# Fitting a nanobody to the helices of Csm2

A phenylalanine near the C-terminus is the landmark of this largely helical site on Csm2, a CRISPR system Cms protein from Eubacteriales. Nothing here is measured: all structures and outcomes are computed predictions.

Target sequence: MILTNENYLKEAEKVIDNLCKDKRTGKQLYAPKITTTKLRKILSMVSEIYSDASRLREEKLDTEMKSRLQYLKLHIIYEEGREAVVKEFVEESKLTAALDEVKDSKSQLINFCHYVEALVAYRKFKGNDK

Starting nanobody: QVQLVESGGGLVRTGGSLRLSCAASGSGFSGQLTKWYRQAPGLQREWIATILSRDLKKYASSVEGRFTGSRENEETVYLYLNNLEPEDTAVYYCEVDIFLRQQDYWGQGTQVTVSS

Backbone model:
Amino acid sequence: MILTNENYLKEAEKVIDNLCKDKRTGKQLYAPKITTTKLRKILSMVSEIYSDASRLREEKLDTEMKSRLQYLKLHIIYEEGREAVVKEFVEESKLTAALDEVKDSKSQLINFCHYVEALVAYRKFKGNDK
Amino acid sequence: QVQLVESGGGLVRTGGSLRLSCAASGSGFSGQLTKWYRQAPGLQREWIATILSRDLKKYASSVEGRFTGSRENEETVYLYLNNLEPEDTAVYYCEVDIFLRQQDYWGQGTQVTVSS
Repeated sequence: MILTNENYLKEAEKVIDNLCKDKRTGKQLYAPKITTTKLRKILSMVSEIYSDASRLREEKLDTEMKSRLQYLKLHIIYEEGREAVVKEFVEESKLTAALDEVKDSKSQLINFCHYVEALVAYRKFKGNDK
Repeated sequence: QVQLVESGGGLVRTGGSLRLSCAASGSGFSGQLTKWYRQAPGLQREWIATILSRDLKKYASSVEGRFTGSRENEETVYLYLNNLEPEDTAVYYCEVDIFLRQQDYWGQGTQVTVSS
């Protein structure tokens, strides 16, 4: 999944709207089952990465940042295995695919972080985010 | 450090209007979701509005059609209170969610008093 500075908002809105449907029953939900509490560690890691990436001057990511992205990916995979609602969120958002497309590009990393931020914004807008 | 300041409250007659302001500075991530609440004496705090963007806003039924939220910029949201009634008398609070920090920030509140 390739994010741009023009599409990340629309992609995030679509994901959150799709998560308002119960896949098993097809029923419309008032809010997604996933909560930002369930995503807490992932969001914390993205927040730290975004803060540090915003201060980088070079467009090519260094080895340290690329290692941090691999560790983030490992943690996402771990949480998918532990929590079914996290798995549904990661699959619908294509979060790991979006992360893979960052490769070594600072601008793509910023787009990824904005996408995560947009996902959280739309999730919180739906309400009932415990 | 995030600093959150509400302003714009005051005394107004029935049918009058006020503009409340919620300004959040120093966030690192700008406040991206602003919620408005109010609390009348002896009552529980009541949610009244959620403002994400120009196009994504929602309101409690008690104020819909009379109150309108507007994001001025990344730091500032306004709440326009129109056709005010004595029942709207309350302390009004804004809450700013900074999405990736998992923290809610609250202002100290601004008093709105509506007289007959």

That phenylalanine is the target's F125. Numbering runs sequentially along each chain, without an antibody scheme. Every step mutates the binder, starting from the best design so far, and is compared with that design.

## Step 1. Q102L

Q: The binder's Q102, in CDR3, rests against target L43. Would Q102L be a step backward?

A: No, the prediction is more like standing still, so Q102 stays. Leucine also meets L43, and binder L100 reaches target E117, but a greasier side chain here seems to add little.

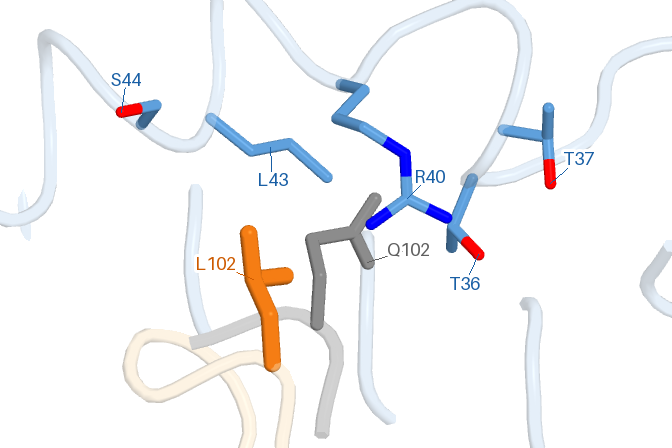
Q102L near target R40, L43 and S44, with the old side chain gray, the new one orange and target residues blue. Dashes in these pictures mark polar contacts in a single prediction; a bond that most other predictions lack is treated as absent in the text.

## Step 2. L100Q

Q: In CDR3, L100 lies against target L43 and S47. Does L100Q weaken or strengthen the grip?

A: It weakens the predicted grip, so L100 stays. The variant cannot be placed confidently on the target. A polar amide may be a poor substitute for leucine's nonpolar packing.

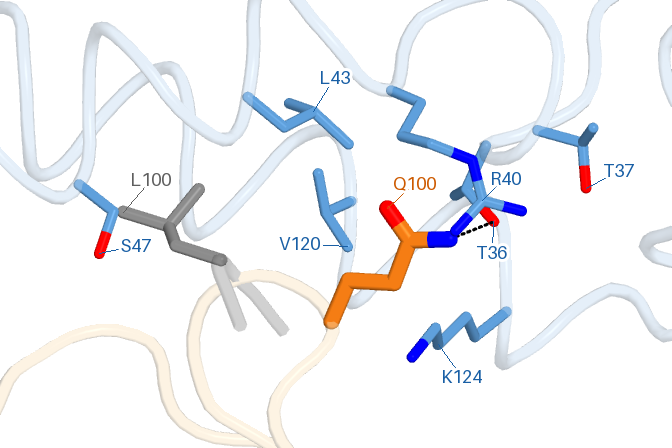
L100Q with target residues including L43, S47 and V120.

## Step 3. T50E

Q: T50, in CDR2, touches target F125. In which direction, if any, does T50E move binding?

A: Downward: predicted binding deteriorates, and T50 is kept. No reliable pose emerges, plausibly because a longer, charged side chain is costly to bury against an aromatic ring.

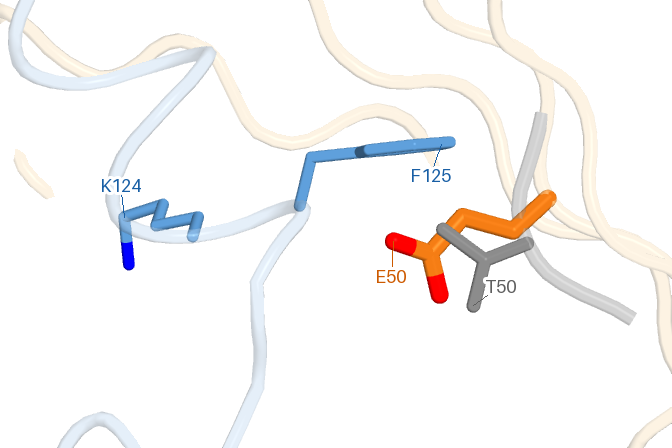
T50E beside target K124 and F125.

## Step 4. F29V

Q: F29, in CDR1, leans on target Y50. Would F29V set the binder back?

A: No, modelled binding holds about level, and F29 remains. Valine finds no steady partner, and binder F99 loses target K124. The contact with Y50 therefore looks dispensable in this design.

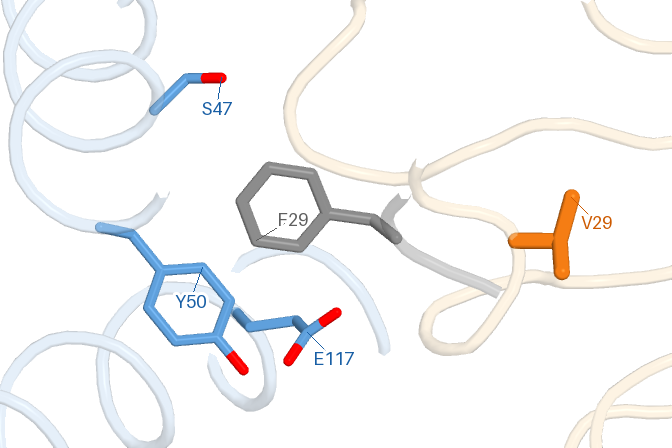
F29V with target S47, Y50 and E117.

## Step 5. R101Q

Q: R101, in CDR3, has no lasting contact with the target. Does R101Q loosen or tighten the grip?

A: It tightens the predicted grip, and R101Q is carried forward. Glutamine only grazes target S47. Binder L100 gains target E117, but that also happens in step 1 without benefit, so the contacts do not explain the gain.

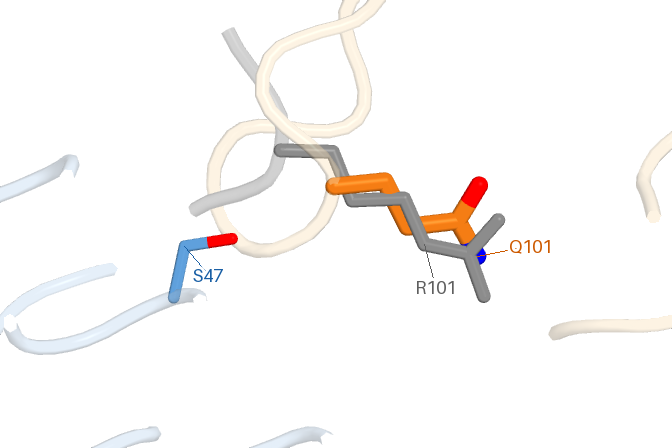
R101Q near target S47, with the old binder laid onto the new pose.

## Step 6. F99Y

Q: F99, in CDR3, now sits among target L43, E117, V120, A121 and K124. Which way, if any, does F99Y shift binding?

A: Downward: computed binding worsens, and the mutation is dropped. Tyrosine keeps E117, V120 and A121 but loses L43 and K124. Its added hydroxyl may fit poorly against this largely nonpolar patch.

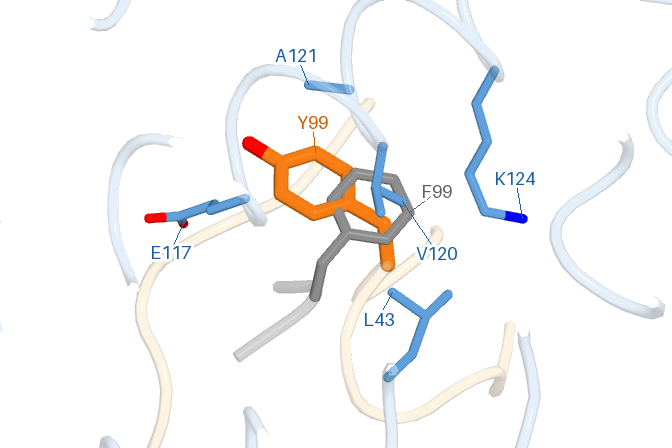
F99Y among target L43, E117, V120, A121 and K124.

## Step 7. L100T

Q: Binder L100 now makes a backbone hydrogen bond to target S47 and lies against Y50, C113 and E117. Would L100T be a step backward?

A: Yes, predicted binding worsens greatly, so L100 stays. Threonine merely brushes S47, although binder F29 picks up target H114. The shorter, more polar side chain probably cannot cover the surface that leucine does.

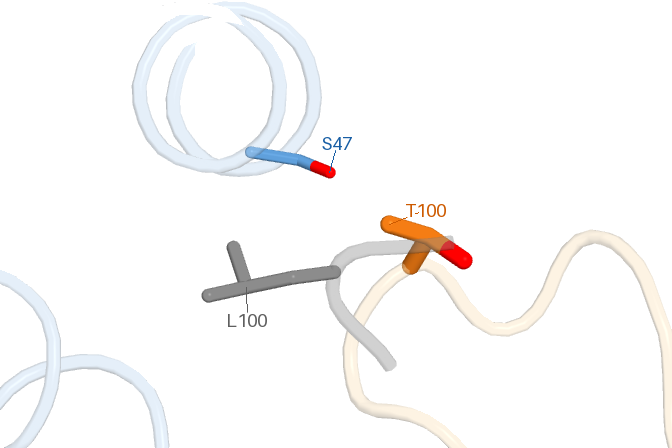
L100T near target S47, with the old binder superimposed on the new pose.

## Step 8. L52K

Q: L52, in CDR2, nestles against target A121, Y122 and F125. Does L52K weaken or strengthen the hold?

A: It weakens the predicted hold severely and is discarded. The model finds no convincing pose. Lysine likely brings a charge into a hydrophobic patch that cannot compensate for it.

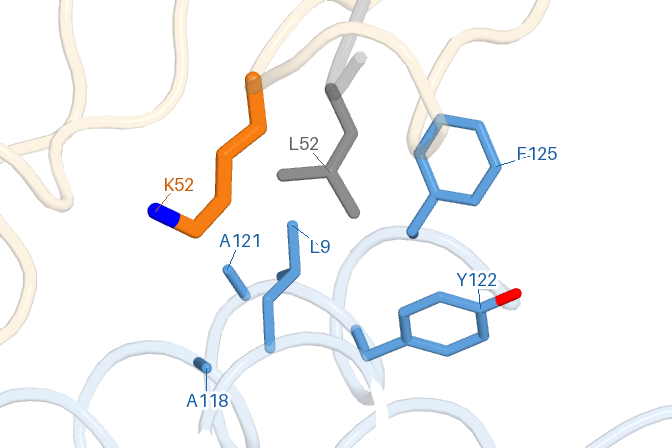
L52K with target L9, A118, A121, Y122 and F125.

## Step 9. L52S

Q: L52S puts a small polar residue in place of the same leucine on target A121, Y122 and F125. What is the direction of any change?

A: Steeply downward in the prediction, so L52 remains. Again the binder's placement is uncertain. Serine is uncharged, which suggests that losing the nonpolar bulk is damaging in itself.

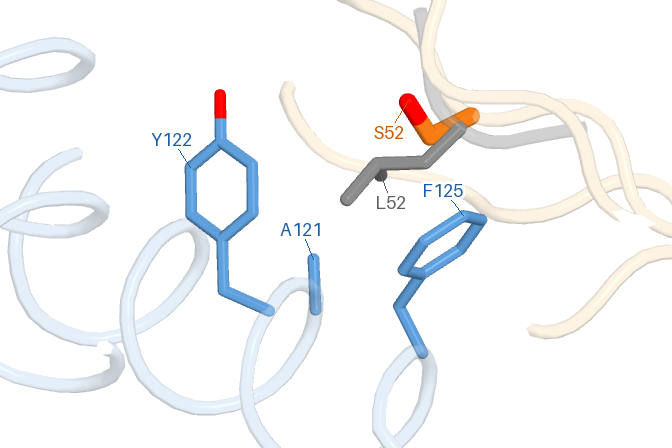
L52S beside target A121, Y122 and F125.

## Step 10. L52I

Q: L52I swaps the leucine facing target A121, Y122 and F125 for its isomer. Would that be a setback?

A: Yes, modelled binding worsens, though less than with lysine or serine, and leucine stays. Isoleucine touches the same residues. Binder F29 also gains target H114, binder L100 gains target V46, and binder F99 forms a backbone hydrogen bond to target E117. These contacts do not explain the loss; branching closer to the backbone may fit less comfortably.

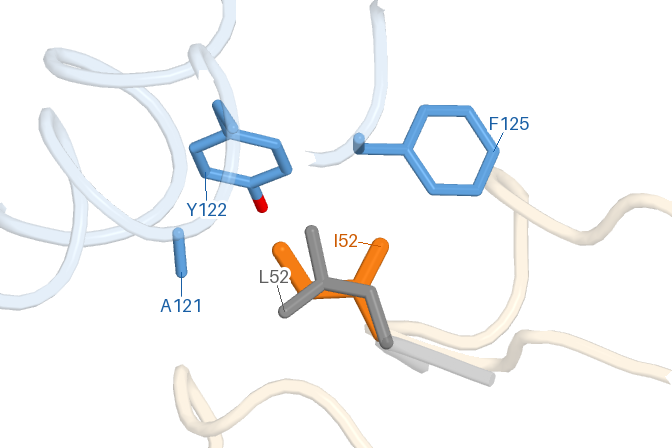
L52I against target A121, Y122 and F125.

## Step 11. L100Y

Q: Binder L100 spans target Y50, C113 and E117, with a backbone hydrogen bond to S47. Does L100Y strengthen or weaken the grip?

A: It weakens the computed grip sharply and is not kept. Tyrosine packs only against S47. Binder F99 loses target A121, while binder F29 gains target H114 and E117. Together with glutamine and threonine, this suggests that the position needs both leucine's size and its nonpolar character.

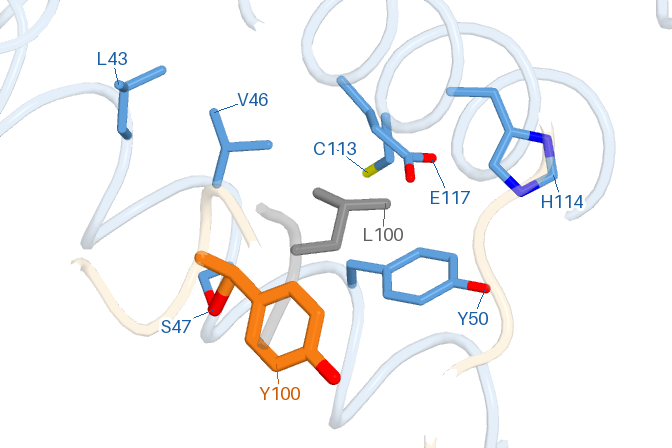
L100Y with target residues including S47, Y50, C113 and E117.

## Step 12. L33V, L56M and F99W

Q: L33 in CDR1 touches target K124 and F125, L56 in CDR2 touches target Y122 and F125, and binder F99 covers the patch around target V120. Which way, if any, do L33V, L56M and F99W together move binding?

A: Far downward in the prediction, and all are dropped. No dependable pose results. Tryptophan may be too bulky, or valine too short, but the loss cannot be assigned to any one mutation.

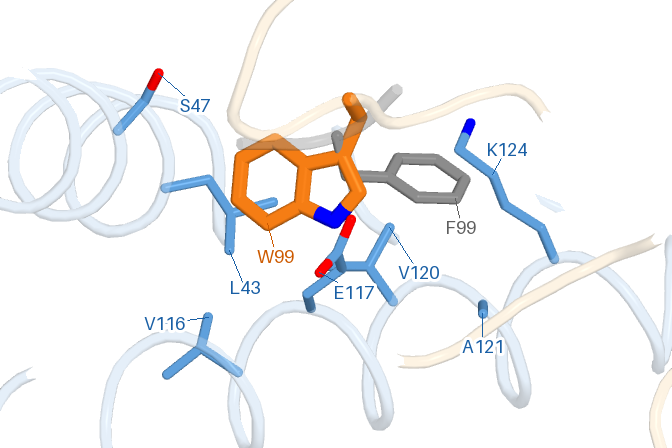
F99W with target residues including L43, E117, V120 and K124.

## Step 13. L56A

Q: Binder L56 still rests on target Y122 and F125. Would L56A alone be a step backward?

A: No, a predicted step forward, and L56A joins the best design so far. Alanine keeps F125 and gives up Y122, which now forms a hydrogen bond with binder S53. Binder L100 also gains target V46. Trimming the side chain may let CDR2 settle more closely.

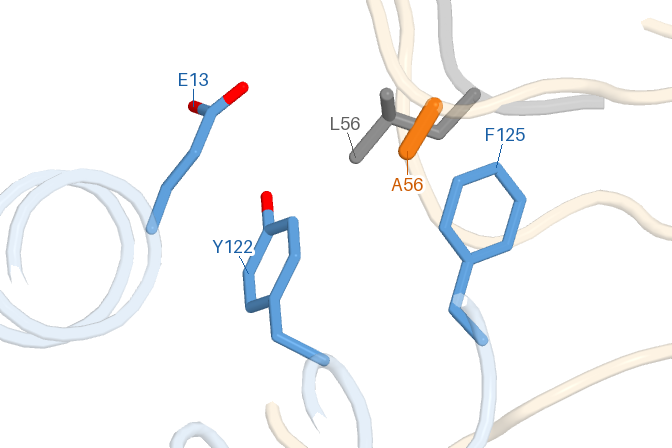
L56A near target E13, Y122 and F125.

## Step 14. F99I

Q: Binder F99 currently contacts target E117, V120, A121 and K124. Does F99I weaken or strengthen the grip?

A: It strengthens the modelled grip and is carried forward. Isoleucine keeps those partners and adds target L43. Binder S30 and Q102 gain hydrogen bonds to target Y8 and S44 respectively, and binder D97 regains a salt bridge with target K124. Binder L100 leaves target V46, and Q102 stops packing against target S47. A compact hydrophobic side chain probably seats better here than a ring, helping the surrounding polar pairs to meet.

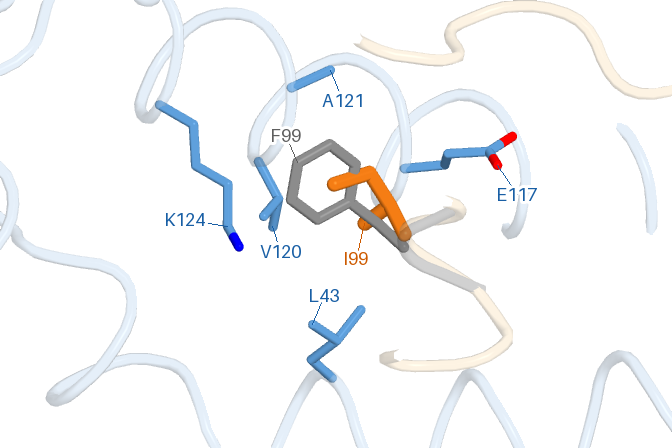
F99I among target L43, E117, V120, A121 and K124.

## Step 15. S30G

Q: S30, in CDR1, has a hydrogen bond to target Y8. For S30G, what is the direction of any change in binding?

A: No directional change is predicted, and S30 stays. Glycine makes no steady contact, so that bond seems worth little, perhaps because water can replace it.

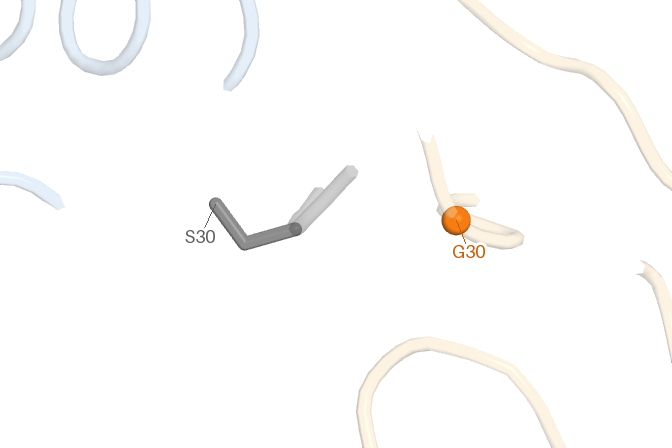
S30G, with the old binder laid onto the new pose and no target residue close enough to draw.

## Step 16. S30T, L52I and I99L

Q: Binder S30 bonds to target Y8, binder L52 meets target A121, Y122 and F125, and binder I99 fills the patch around target V120. Would S30T, L52I and I99L together be a step backward?

A: Yes, a large one in the prediction, and none is kept. T30 touches target H114, I52 retains its partners, and L99 loses target L43 and E117. Binder L33 comes off target K124 and F125, and binder K58 loses its hydrogen bond to the target's K126 backbone, although binder L100 gains target V46 and S47. L52I is unfavorable alone and probably contributes; the effects of the other mutations cannot be separated.

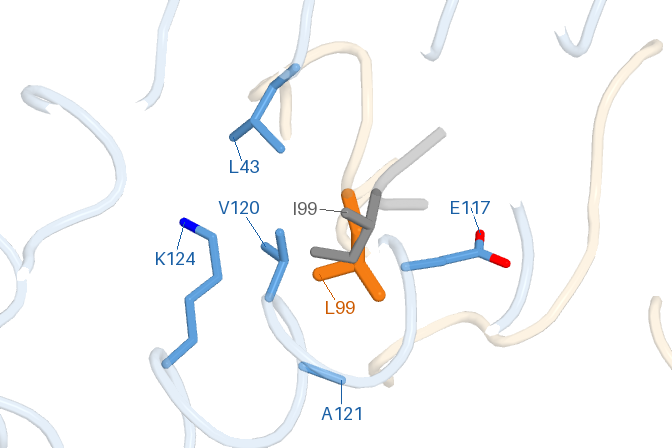
I99L with target L43, E117, V120, A121 and K124.

## Step 17. G31R, S53T and K57I

Q: G31 in CDR1 skims target A121. In CDR2, S53 bonds to target Y122 and K57 grazes target F125. Do G31R, S53T and K57I together loosen or tighten the grip?

A: They tighten the predicted grip, and all are adopted. R31 lies along target L9 and E117 and makes a backbone hydrogen bond to E117. T53 only brushes target L9 and Y122, and I57 still grazes F125.

Binder S30 switches its hydrogen bond from target Y8 to E117, and binder D97 adds packing against target K124. Binder L100 trades packing on target C113 for S47, while binder I99 loses target L43. Arginine's reach is a plausible source of the gain, but no variant isolates it.

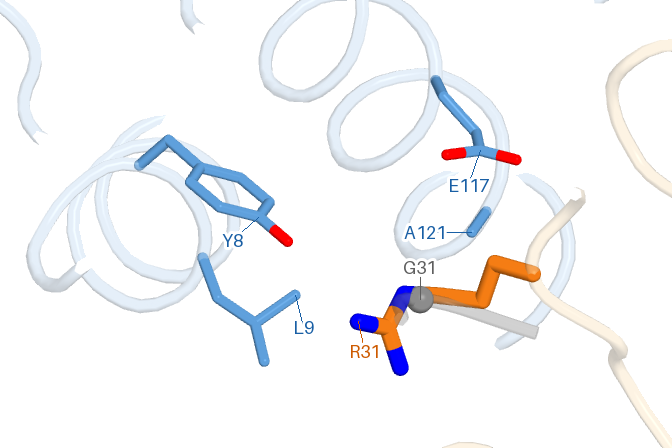
G31R near target Y8, L9, E117 and A121.

## Step 18. F29S

Q: Binder F29 still leans on target Y50. In which direction, if any, does F29S move binding?

A: Neither: computed binding is about the same, so F29 remains. Serine forms a hydrogen bond to Y50, while binder Q102 loses one to the target's R40 backbone. As in step 4, the ring appears optional.

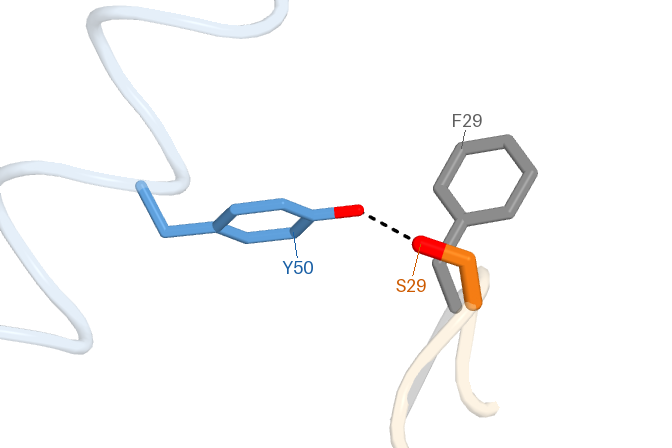
F29S beside target Y50.

## What this target wants from a binder

The best design overall comes from step 17. It carries G31R, S53T, L56A, K57I, F99I and R101Q, has a confidently modelled interface, and is predicted to bind far better than the start.

Final nanobody: QVQLVESGGGLVRTGGSLRLSCAASGSGFSRQLTKWYRQAPGLQREWIATILTRDAIKYASSVEGRFTGSRENEETVYLYLNNLEPEDTAVYYCEVDIILQQQDYWGQGTQVTVSS

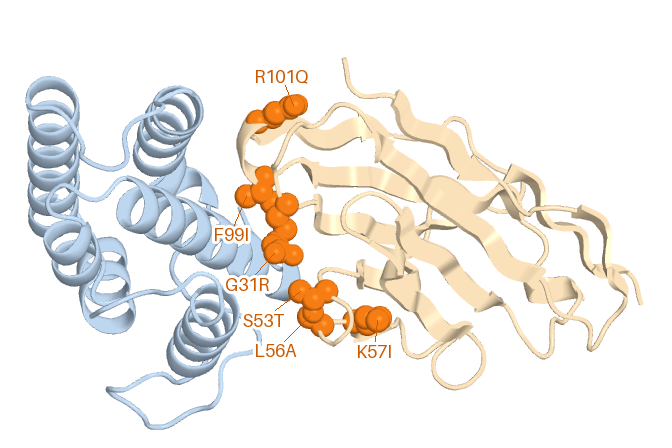
The whole final complex, with the target pale blue, the binder pale orange and side chains that differ from the start as orange spheres.

The predictions favor medium-sized aliphatic side chains of particular shapes at the heart of the interface. Binder position 52 prefers leucine against target A121, Y122 and F125, where even isoleucine falls short. Position 99 does best with isoleucine against target E117, V120, A121 and K124. Position 100 prefers leucine across target S47, Y50 and E117.

Around this core, the favored design surrounds target F125 with binder L33, T50, K58 and a small alanine at 56. Binder K58 bonds to the target backbone at F125 and K126, binder D97 pairs with target K124, and binder S30 and R31 engage target E117. Of these, L33, K58, D97 and R31 are never tested alone. Glutamine is favored over arginine at binder position 101, while positions 29, 30 and 102 tolerate the single mutations tried.

The predictions argue against glutamate at binder position 50, charged or small polar residues at 52, polar replacements at 100, and tyrosine at 99 or 100. Extra contacts alone are a poor guide, since a variant can gain them and still be predicted to bind less well.